A binder for this site on the addiction module antidote protein had to cover exposed aromatic and aliphatic side chains while accommodating the acidic and basic residues scattered among them. The starting design was an antibody Fv, numbered here sequentially along each chain. All structures and outcomes below were computed, not measured.

Target: MTTKTTLFDAADYLDTPERQVAYITAALKSGDADFVRDALGLVARARGMADIAKKAGLNRESLYKALGETGNPEFGTVMRIVNALGLTLSARQAPSGPAPKRRRTA

Starting design: VH: EVQLVQSGAEVKKPGSSVKVSCKASGYTFTGYLYSWVRQAPGQGLEWMGVIKPSDGATNYAQKFQGRVTITADESTSTAYMELSSLRSEDTAVYYCARLNPKYFLAFDYWGQGTLVTVSS VL: NFMLTQPHSVSESPGKTVTISCTRSSGSISRSYVQWYQQRPGSAPTTVIYENSKRPSGVPDRFSGSIDSSSNSASLTISGLKTEDEADYYCQSVDLSLDIVVFGGGTKLTVL

A model of the two together, with the target as the first chain:
């Protein structure tokens, strides 16, 4: 699969670090691994695939394959890409909803 | 002042074609994308297609593939929509709308609409 | 591609608050931004919310937008309802994989 780049390329919209971080954050909060992969791919394209590949220790073809629609990169590769984007990951407790059923772990 | 001004209402016979214009003013035409959206009487908004004037790329909703052609003339800052093989079901108000790529493709300005009536 | 589903109609009294939902059928609602348009009878649509929750200049702050990943939906909330808010409301997003624009079916808001 090749990345679409002609009409509705979200990479053109992700033109500030703030927008890029917000988009990756939304993907991470979704819990959808395919969305996280796709978001990393869009931000990498917005910043320049050749530069990000170099910083991640990958050739450009490998980066395209890892972040492509059918890509399933190893977690080590994901972390190299995250670091190449100048980002760090942190964890937070997921919020509890105001559902009628309270947490059962007490 | 950003404006999108469309051509006037049209009455057409089944089987004919219509071409609606959308003239942009008040900004740089090629910095945006342009969509056509129609609305049949009493119904919702129906997206037809989009053009990127800077490189001429288009995409159309599958329903209109083969019948719709969207074009742009940079020298006149005008987008066009042509719909062929008209049927009575094509009676609608046709809107042009500007897609702002900086707002993740929100429509930020709409033309006034062009009523196209298809009747025998 | 995905669909955006809205209730057919909603109604509420002046001064009250109404919420209009917009549910995405497949793929995460967060993959692309949701916009909201207001259309009064006989008029072209106008933008009341873009990028999920932002208001264009001139739109009152009683209009607000949000998204909810758990229900895979967006919401338009109008507080302090006025009779002038009576209109049709449409949500819109983009399917980035297919380069298409998706509109919700529209919601008629009645203020009684």
């Amino acid at each position: 699969m090749t990345t679409k780049t002609t009409l509705f390329d979200a990479a053109d919209y992700l033109d500030t670090p703030e927008r890029q971080v917000a988009y990756i954050t939304a993907a991470l909060k979704s819990g959808d691994a395919d969305f996280v992969r796709d978001a990393l791919g869009l931000v990498a394209r917005a910043r320049g695939m050749a530069d990000i590949a170099k910083k991640a220790g990958l050739n450009r073809e490998s980066l395209y394959k890892a972040l492509g629609e059918t890509g399933n990169p190893e977690f080590g590769t994901v972390m190299r890409i995250v670091n190449a984007l100048g980002l760090t990951l942190s964890a937070r407790q997921a919020p509890s909803g105001p559902a009628p059923k309270r947490r059962r772990t007490a | 002042e950003v404006q999108l001004v469309q051509s006037g209402a049209e009455v057409k016979k089944p089987g004919s074609s219509v071409k609606v214009s959308c003239k942009a003013s008040g900004y740089t035409f090629t910095g945006y994308l342009y969509s056509w959206v129609r609305q049949a009487p009493g119904q919702g908004l129906e997206w037809m297609g989009v053009i990127k004037p800077s490189d001429g790329a288009t995409n159309y909703a599958q329903k209109f593939q083969g019948r719709v052609t969207i074009t742009a003339d940079e020298s006149t800052s005008t987008a066009y929509m042509e719909l062929s093989s008209l049927r009575s079901e094509d009676t609608a108000v046709y809107y042009c709308a500007r897609l702002n790529p900086k707002y993740f493709l929100a429509f930020d300005y709409w033309g006034q609409g062009t009523l196209v009536t298809v009747s025998s | 591609n995905f669909m955006l589903t809205q209730p057919h109609s909603v109604s509420e009294s002046p001064g009250k608050t109404v919420t209009i939902s917009c549910t995405r059928s497949s793929g995460s609602i967060s993959r692309s931004y949701v916009q909201w348009y207001q259309q009064r009878p006989g008029s072209a649509p106008t933008t009341v919310i873009y990028e999920n929750s932002k208001r264009p200049s001139g739109v009152p702050d009683r209009f607000s937008g949000s998204i909810d990943s758990s229900s895979n939906s967006a919401s338009l909330t109008i507080s302090g309802l006025k009779t002038e808010d009576e209109a049709d409301y449409y949500c819109q997003s983009v399917d980035l994989s297919l380069d298409i624009v998706v509109f919700g079916g529209g919601t008629k808001l009645t203020v009684l």

Binder residues are marked heavy or light. Initially, both chains surrounded target F8, while light CDR-L1 lay against target Y23, F35 and D38.

Round 1 introduced light S30Y+E51Y, replacing a serine against target F35 and a CDR-L2 glutamate paired with target R19. The variant's predicted affinity fell far below that of the running best. In a shifted pose, light Y30 met target A26, K29 and S30, while light Y51 only grazed target A22. The lost salt bridge and the added bulk were both plausible causes.

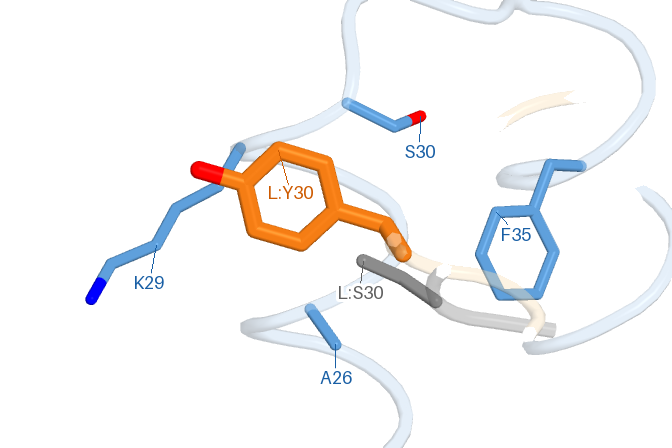
Light S30Y is shown with the old side chain gray, the new one orange, and target A26, K29, S30 and F35 blue. Throughout, dashed lines are the polar contacts of just the one model drawn; a bond that most other predictions lack is treated as absent in the text.

Round 2 made heavy K102N in CDR-H3, where the lysine's backbone hydrogen-bonded to target R19. The modelled interaction suffered badly. The variant could not be placed reliably, and the original contact did not explain why, since asparagine offered the same backbone groups.

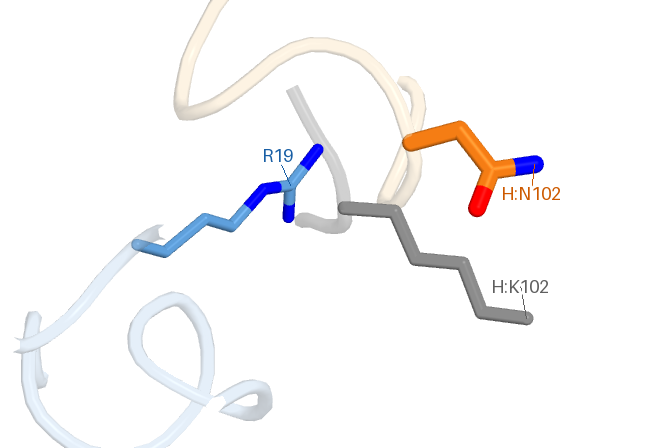
Heavy K102N is laid onto the earlier pose beside target R19.

Round 3 combined heavy F107L+light S30E; the CDR-H3 phenylalanine had no persistent target contact, and the serine touched target F35. Judged against the running best, the pair improved predicted binding and was carried forward. The pose moved, with light E30 spanning target A26 and F35 and heavy L107 still making no lasting contact. Heavy P101 reached target D12, and light L96 exchanged target F8 and A10 for Y13. This reseating may have helped, but neither change could be credited alone.

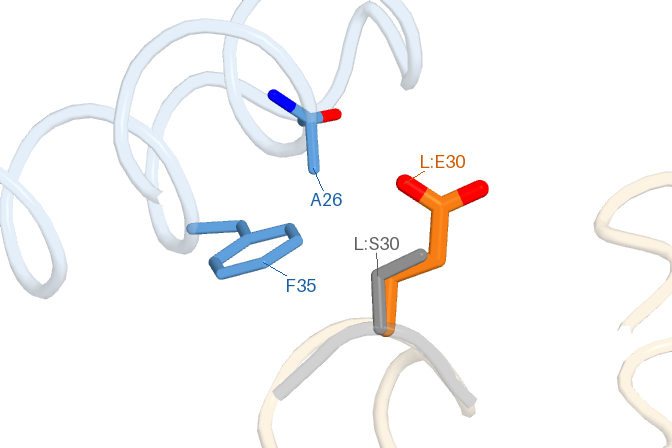
Light S30E is shown with target A26 and F35.

Round 4 tried heavy N59D+light E30Q, at a CDR-H2 asparagine touching target L7 and the glutamate against target A26 and F35. Per the model, binding moved downward. Heavy D59 added target T5, while light Q30 traded target F35 for S30. The shifted pose also drew light S28 off target F35 and heavy V50 off target F8, losses that perhaps outweighed new packing elsewhere.

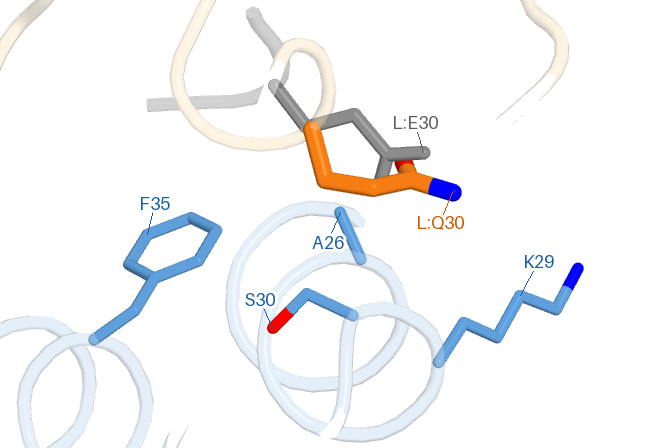
Light E30Q is shown with target A26, K29, S30 and F35.

Round 5 made light D99E in CDR-L3, where the aspartate rested against target T5, L7 and F8. Predicted binding went up, and the change was kept. The glutamate packed against target L7 and F8 and hydrogen-bonded to the backbone of both. Its extra methylene probably brought the carboxylate within reach of that loop's amide groups.

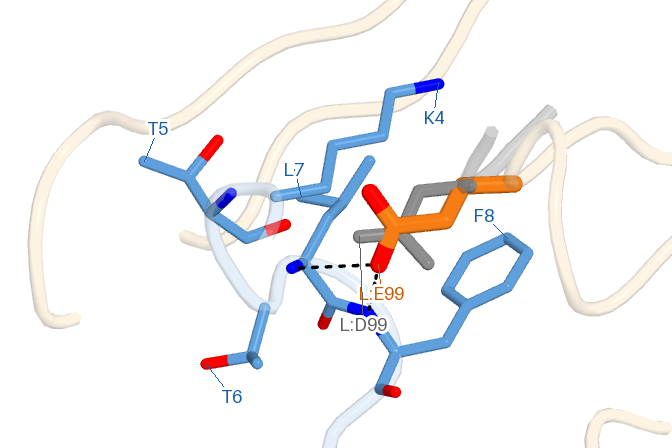
Light D99E is shown beside target residues K4 through F8.

Round 6 tested light L98R, at a CDR-L3 leucine that only brushed target K4. The modelled complex seemed about as tightly bound, and the running best stood. The arginine found no lasting partner, suggesting a peripheral position.

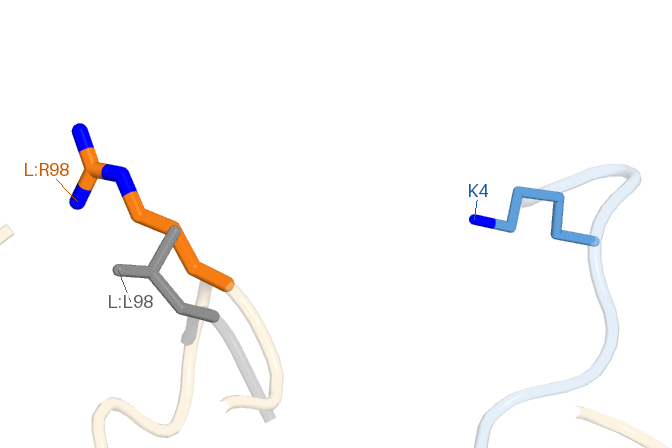
Light L98R is shown with target K4.

Round 7 introduced light R31N. This CDR-L1 arginine lay against target F35, formed a salt bridge with target D38 and hydrogen-bonded through its backbone to target Y23. Predicted affinity decreased sharply relative to the running best. No dependable pose emerged, but a short, neutral side chain was presumably unable to supply both packing and charge pairing.

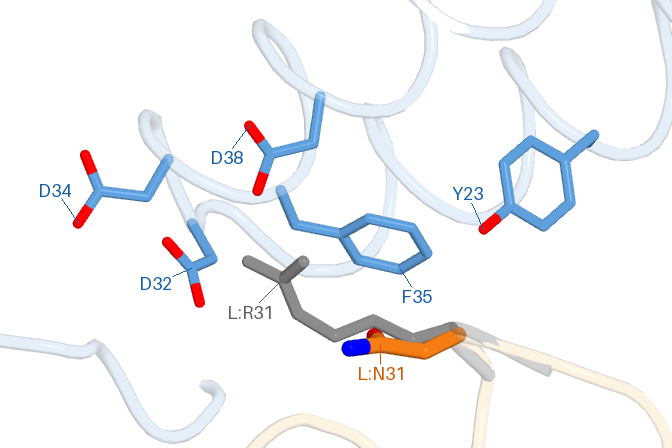
Light R31N is laid onto the earlier pose near target Y23, F35 and D38.

Round 8 made light V101F, at a CDR-L3 valine no longer in regular contact with the target. The computed interaction suffered greatly. The ring reached target F8, but the pose shifted, separating heavy P101 from target D12 and light L96 from target Y13, and breaking a salt bridge between heavy K102 and target D15. Making room for the ring apparently cost more than it returned.

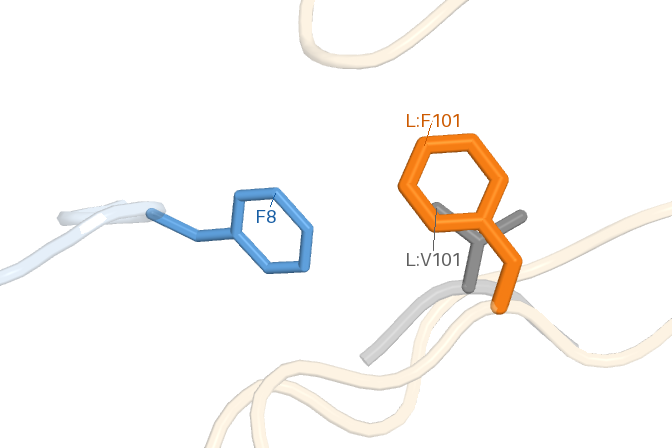
Light V101F is shown with target F8.

Round 9 tried light R31K, at the arginine engaging target Y23, F35 and D38. Judged against the running best, it conferred much weaker predicted binding. Lysine preserved the backbone bond and the packing but lost the salt bridge to target D38. Positive charge alone thus seemed insufficient without arginine's reach and broad guanidinium group.

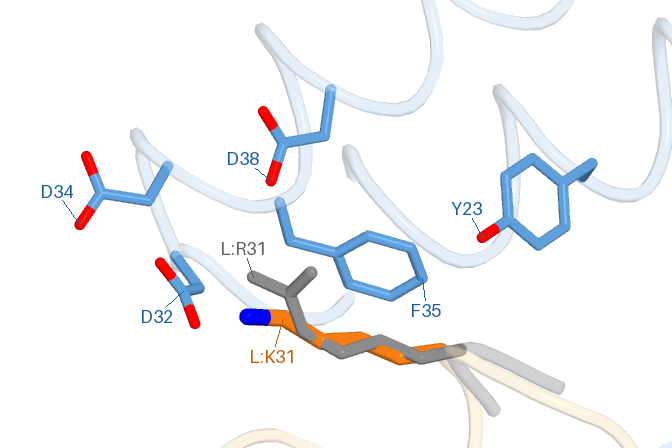
Light R31K is shown with target Y23, D32, D34, F35 and D38.

Round 10 combined heavy L33E+light E51D, replacing a CDR-H1 leucine against target L7 and F8 and the glutamate paired with target R19. Per the model, binding moved steeply downward. The pose was too uncertain to interpret. Placing a carboxylate against nonpolar residues, shortening the salt-bridge partner, or both could have been responsible.

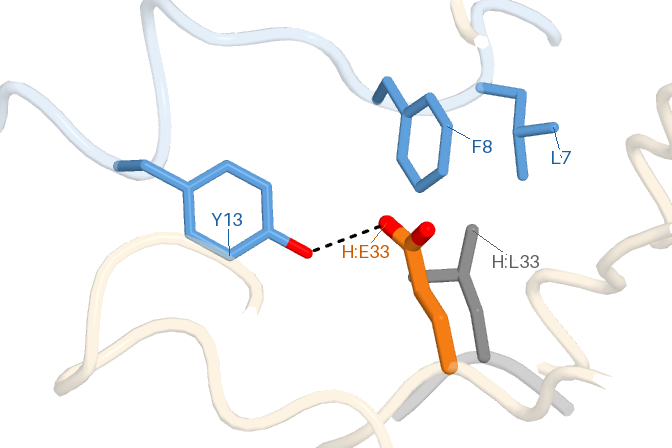
Heavy L33E is shown with target L7, F8 and Y13.

Round 11 tested light E30M, where the glutamate touched target A26 and F35. Predicted binding stayed roughly put, and glutamate was retained. Methionine covered the same residues, implying that this position relied more on packing than on charge.

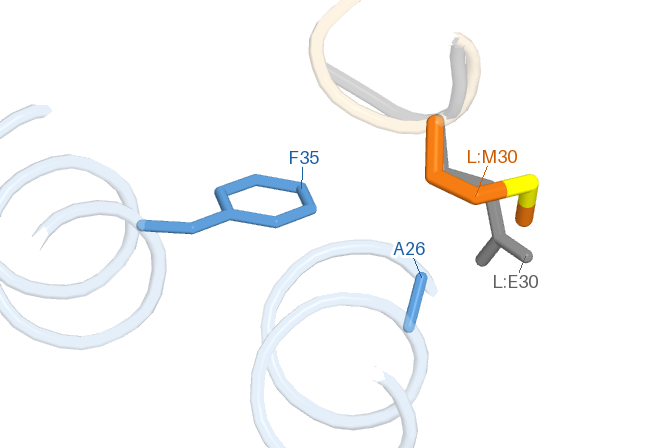
Light E30M is shown with target A26 and F35.

Round 12 introduced light S28G+L96V, at a CDR-L1 serine against target F35 and a CDR-L3 leucine against target Y13. The modelled complex seemed far more loosely bound. Glycine lost the contact with target F35, valine still touched target Y13, and light K54 came near the like charge of target R19. Thinner packing or a more flexible loop might have contributed, though the changes were not tested separately.

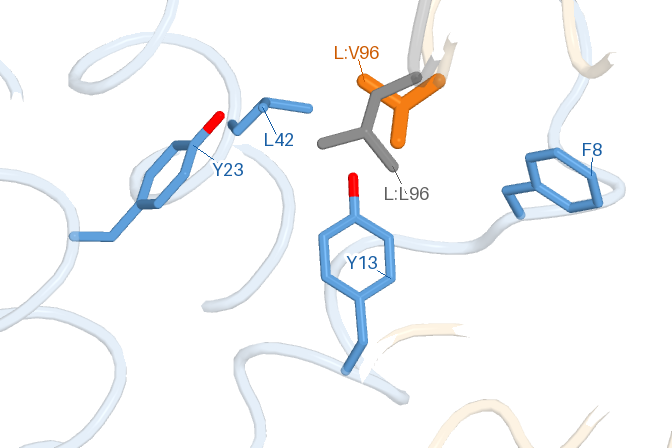
Light L96V is shown with target F8, Y13, Y23 and L42.

Round 13 made heavy F104R in CDR-H3, where the phenylalanine leaned on target Y13. The variant's predicted affinity increased, making it the running best. Arginine packed against target Y13 and R19, hydrogen-bonded to the backbone of target D12 and Y13, and took over the salt bridge to target D15 from heavy K102. Light Y33 also engaged target Y13. These gains probably outweighed the nearby positive charge of target R19 and the loss of its hydrogen bond with heavy K102.

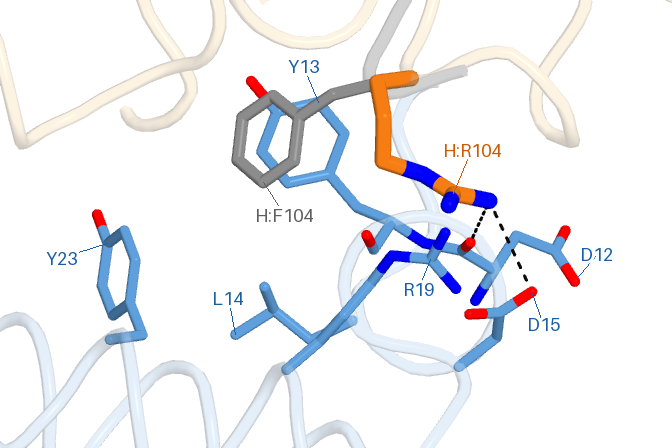
Heavy F104R is shown with target D12, Y13, D15 and R19.

Round 14 tried light L96K, at a leucine now nestled among target F8, Y13 and L42. The predicted interaction suffered severely. No trustworthy placement was obtained, but burying a charge in this hydrophobic cluster was a likely penalty.

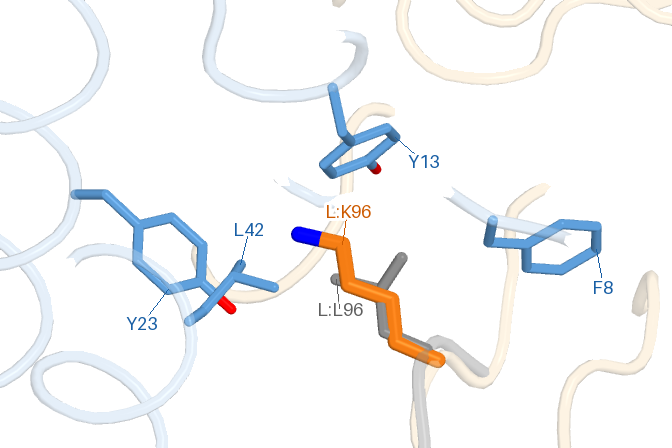
Light L96K is laid onto the earlier pose among target F8, Y13, Y23 and L42.

Round 15 combined light V94I+D95G in CDR-L3; the valine contacted target F8 and Y13, while the aspartate only skimmed target F8. Judged against the running best, the pair greatly diminished predicted binding. The pose remained unresolved, leaving crowding by isoleucine and loosening of the loop by glycine as conjectures.

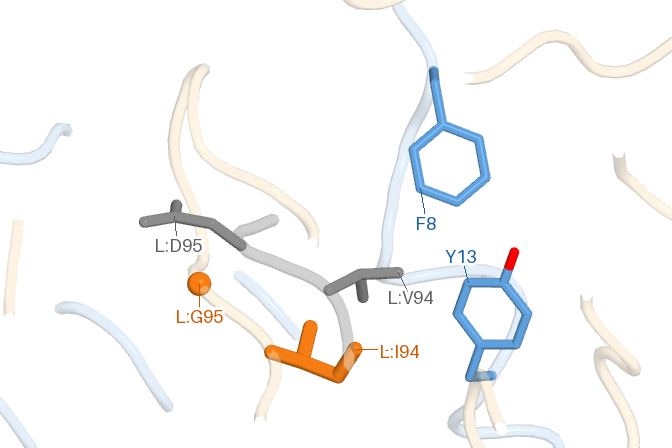
Light V94I+D95G is shown with target F8 and Y13.

Round 16 tested light R31Y, again at the arginine contacting target Y23, F35 and D38. Per the model, binding dropped far below the running best. In a shifted pose, tyrosine lay against target A22, Y23 and A26, having left F35 and D38. As with lysine, the missing salt bridge probably mattered, and aromatic packing did not appear to compensate.

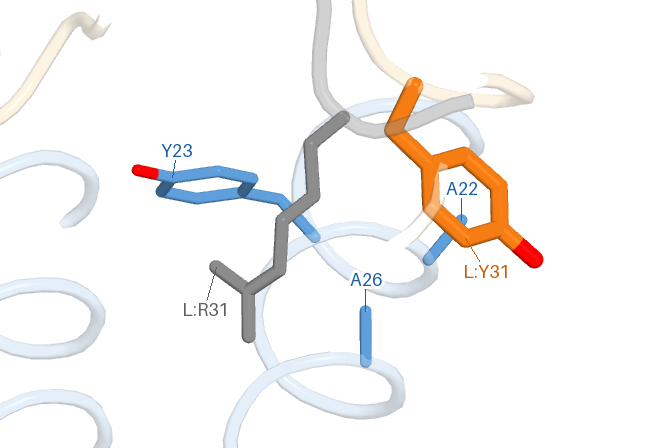
Light R31Y is shown near target A22, Y23 and A26, with the old binder laid onto the new pose.

The overall best design came from round 13 and carried heavy F104R+F107L and light S30E+D99E. Its predicted binding was far better than that of the starting design, and its interface was modelled with confidence.

Final design: VH: EVQLVQSGAEVKKPGSSVKVSCKASGYTFTGYLYSWVRQAPGQGLEWMGVIKPSDGATNYAQKFQGRVTITADESTSTAYMELSSLRSEDTAVYYCARLNPKYRLALDYWGQGTLVTVSS VL: NFMLTQPHSVSESPGKTVTISCTRSSGSIERSYVQWYQQRPGSAPTTVIYENSKRPSGVPDRFSGSIDSSSNSASLTISGLKTEDEADYYCQSVDLSLEIVVFGGGTKLTVL

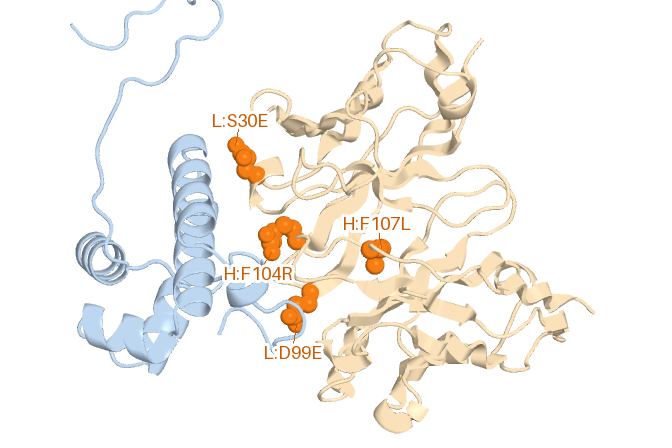
The whole final complex is shown with the target pale blue, the binder pale orange and the side chains that differ from the start as orange spheres.

The predictions favored a nonpolar surface against target L7, F8 and Y13, supplied by heavy L33, V50, L99 and L105 and light V94 and L96. Around it, they favored long, charged side chains able to reach specific partners: arginine at light 31 for target F35 and D38, glutamate at light 99 for the backbone of target L7 and F8, and arginine at heavy 104 for target D15 and the neighboring backbone. Light E51 paired with target R19, although its contribution was never isolated. Light 30 accepted glutamate or methionine against target A26 and F35, and light 98 tolerated arginine.

The predictions disfavored replacing light R31, even with lysine, as well as lysine at light 96, a bulky ring at light 101 and, in the starting design, asparagine at heavy 102. On the less direct evidence of paired changes, they also argued against an acid at heavy 33, altered side-chain size at light 94 or 96, and glycine at light 28 or 95.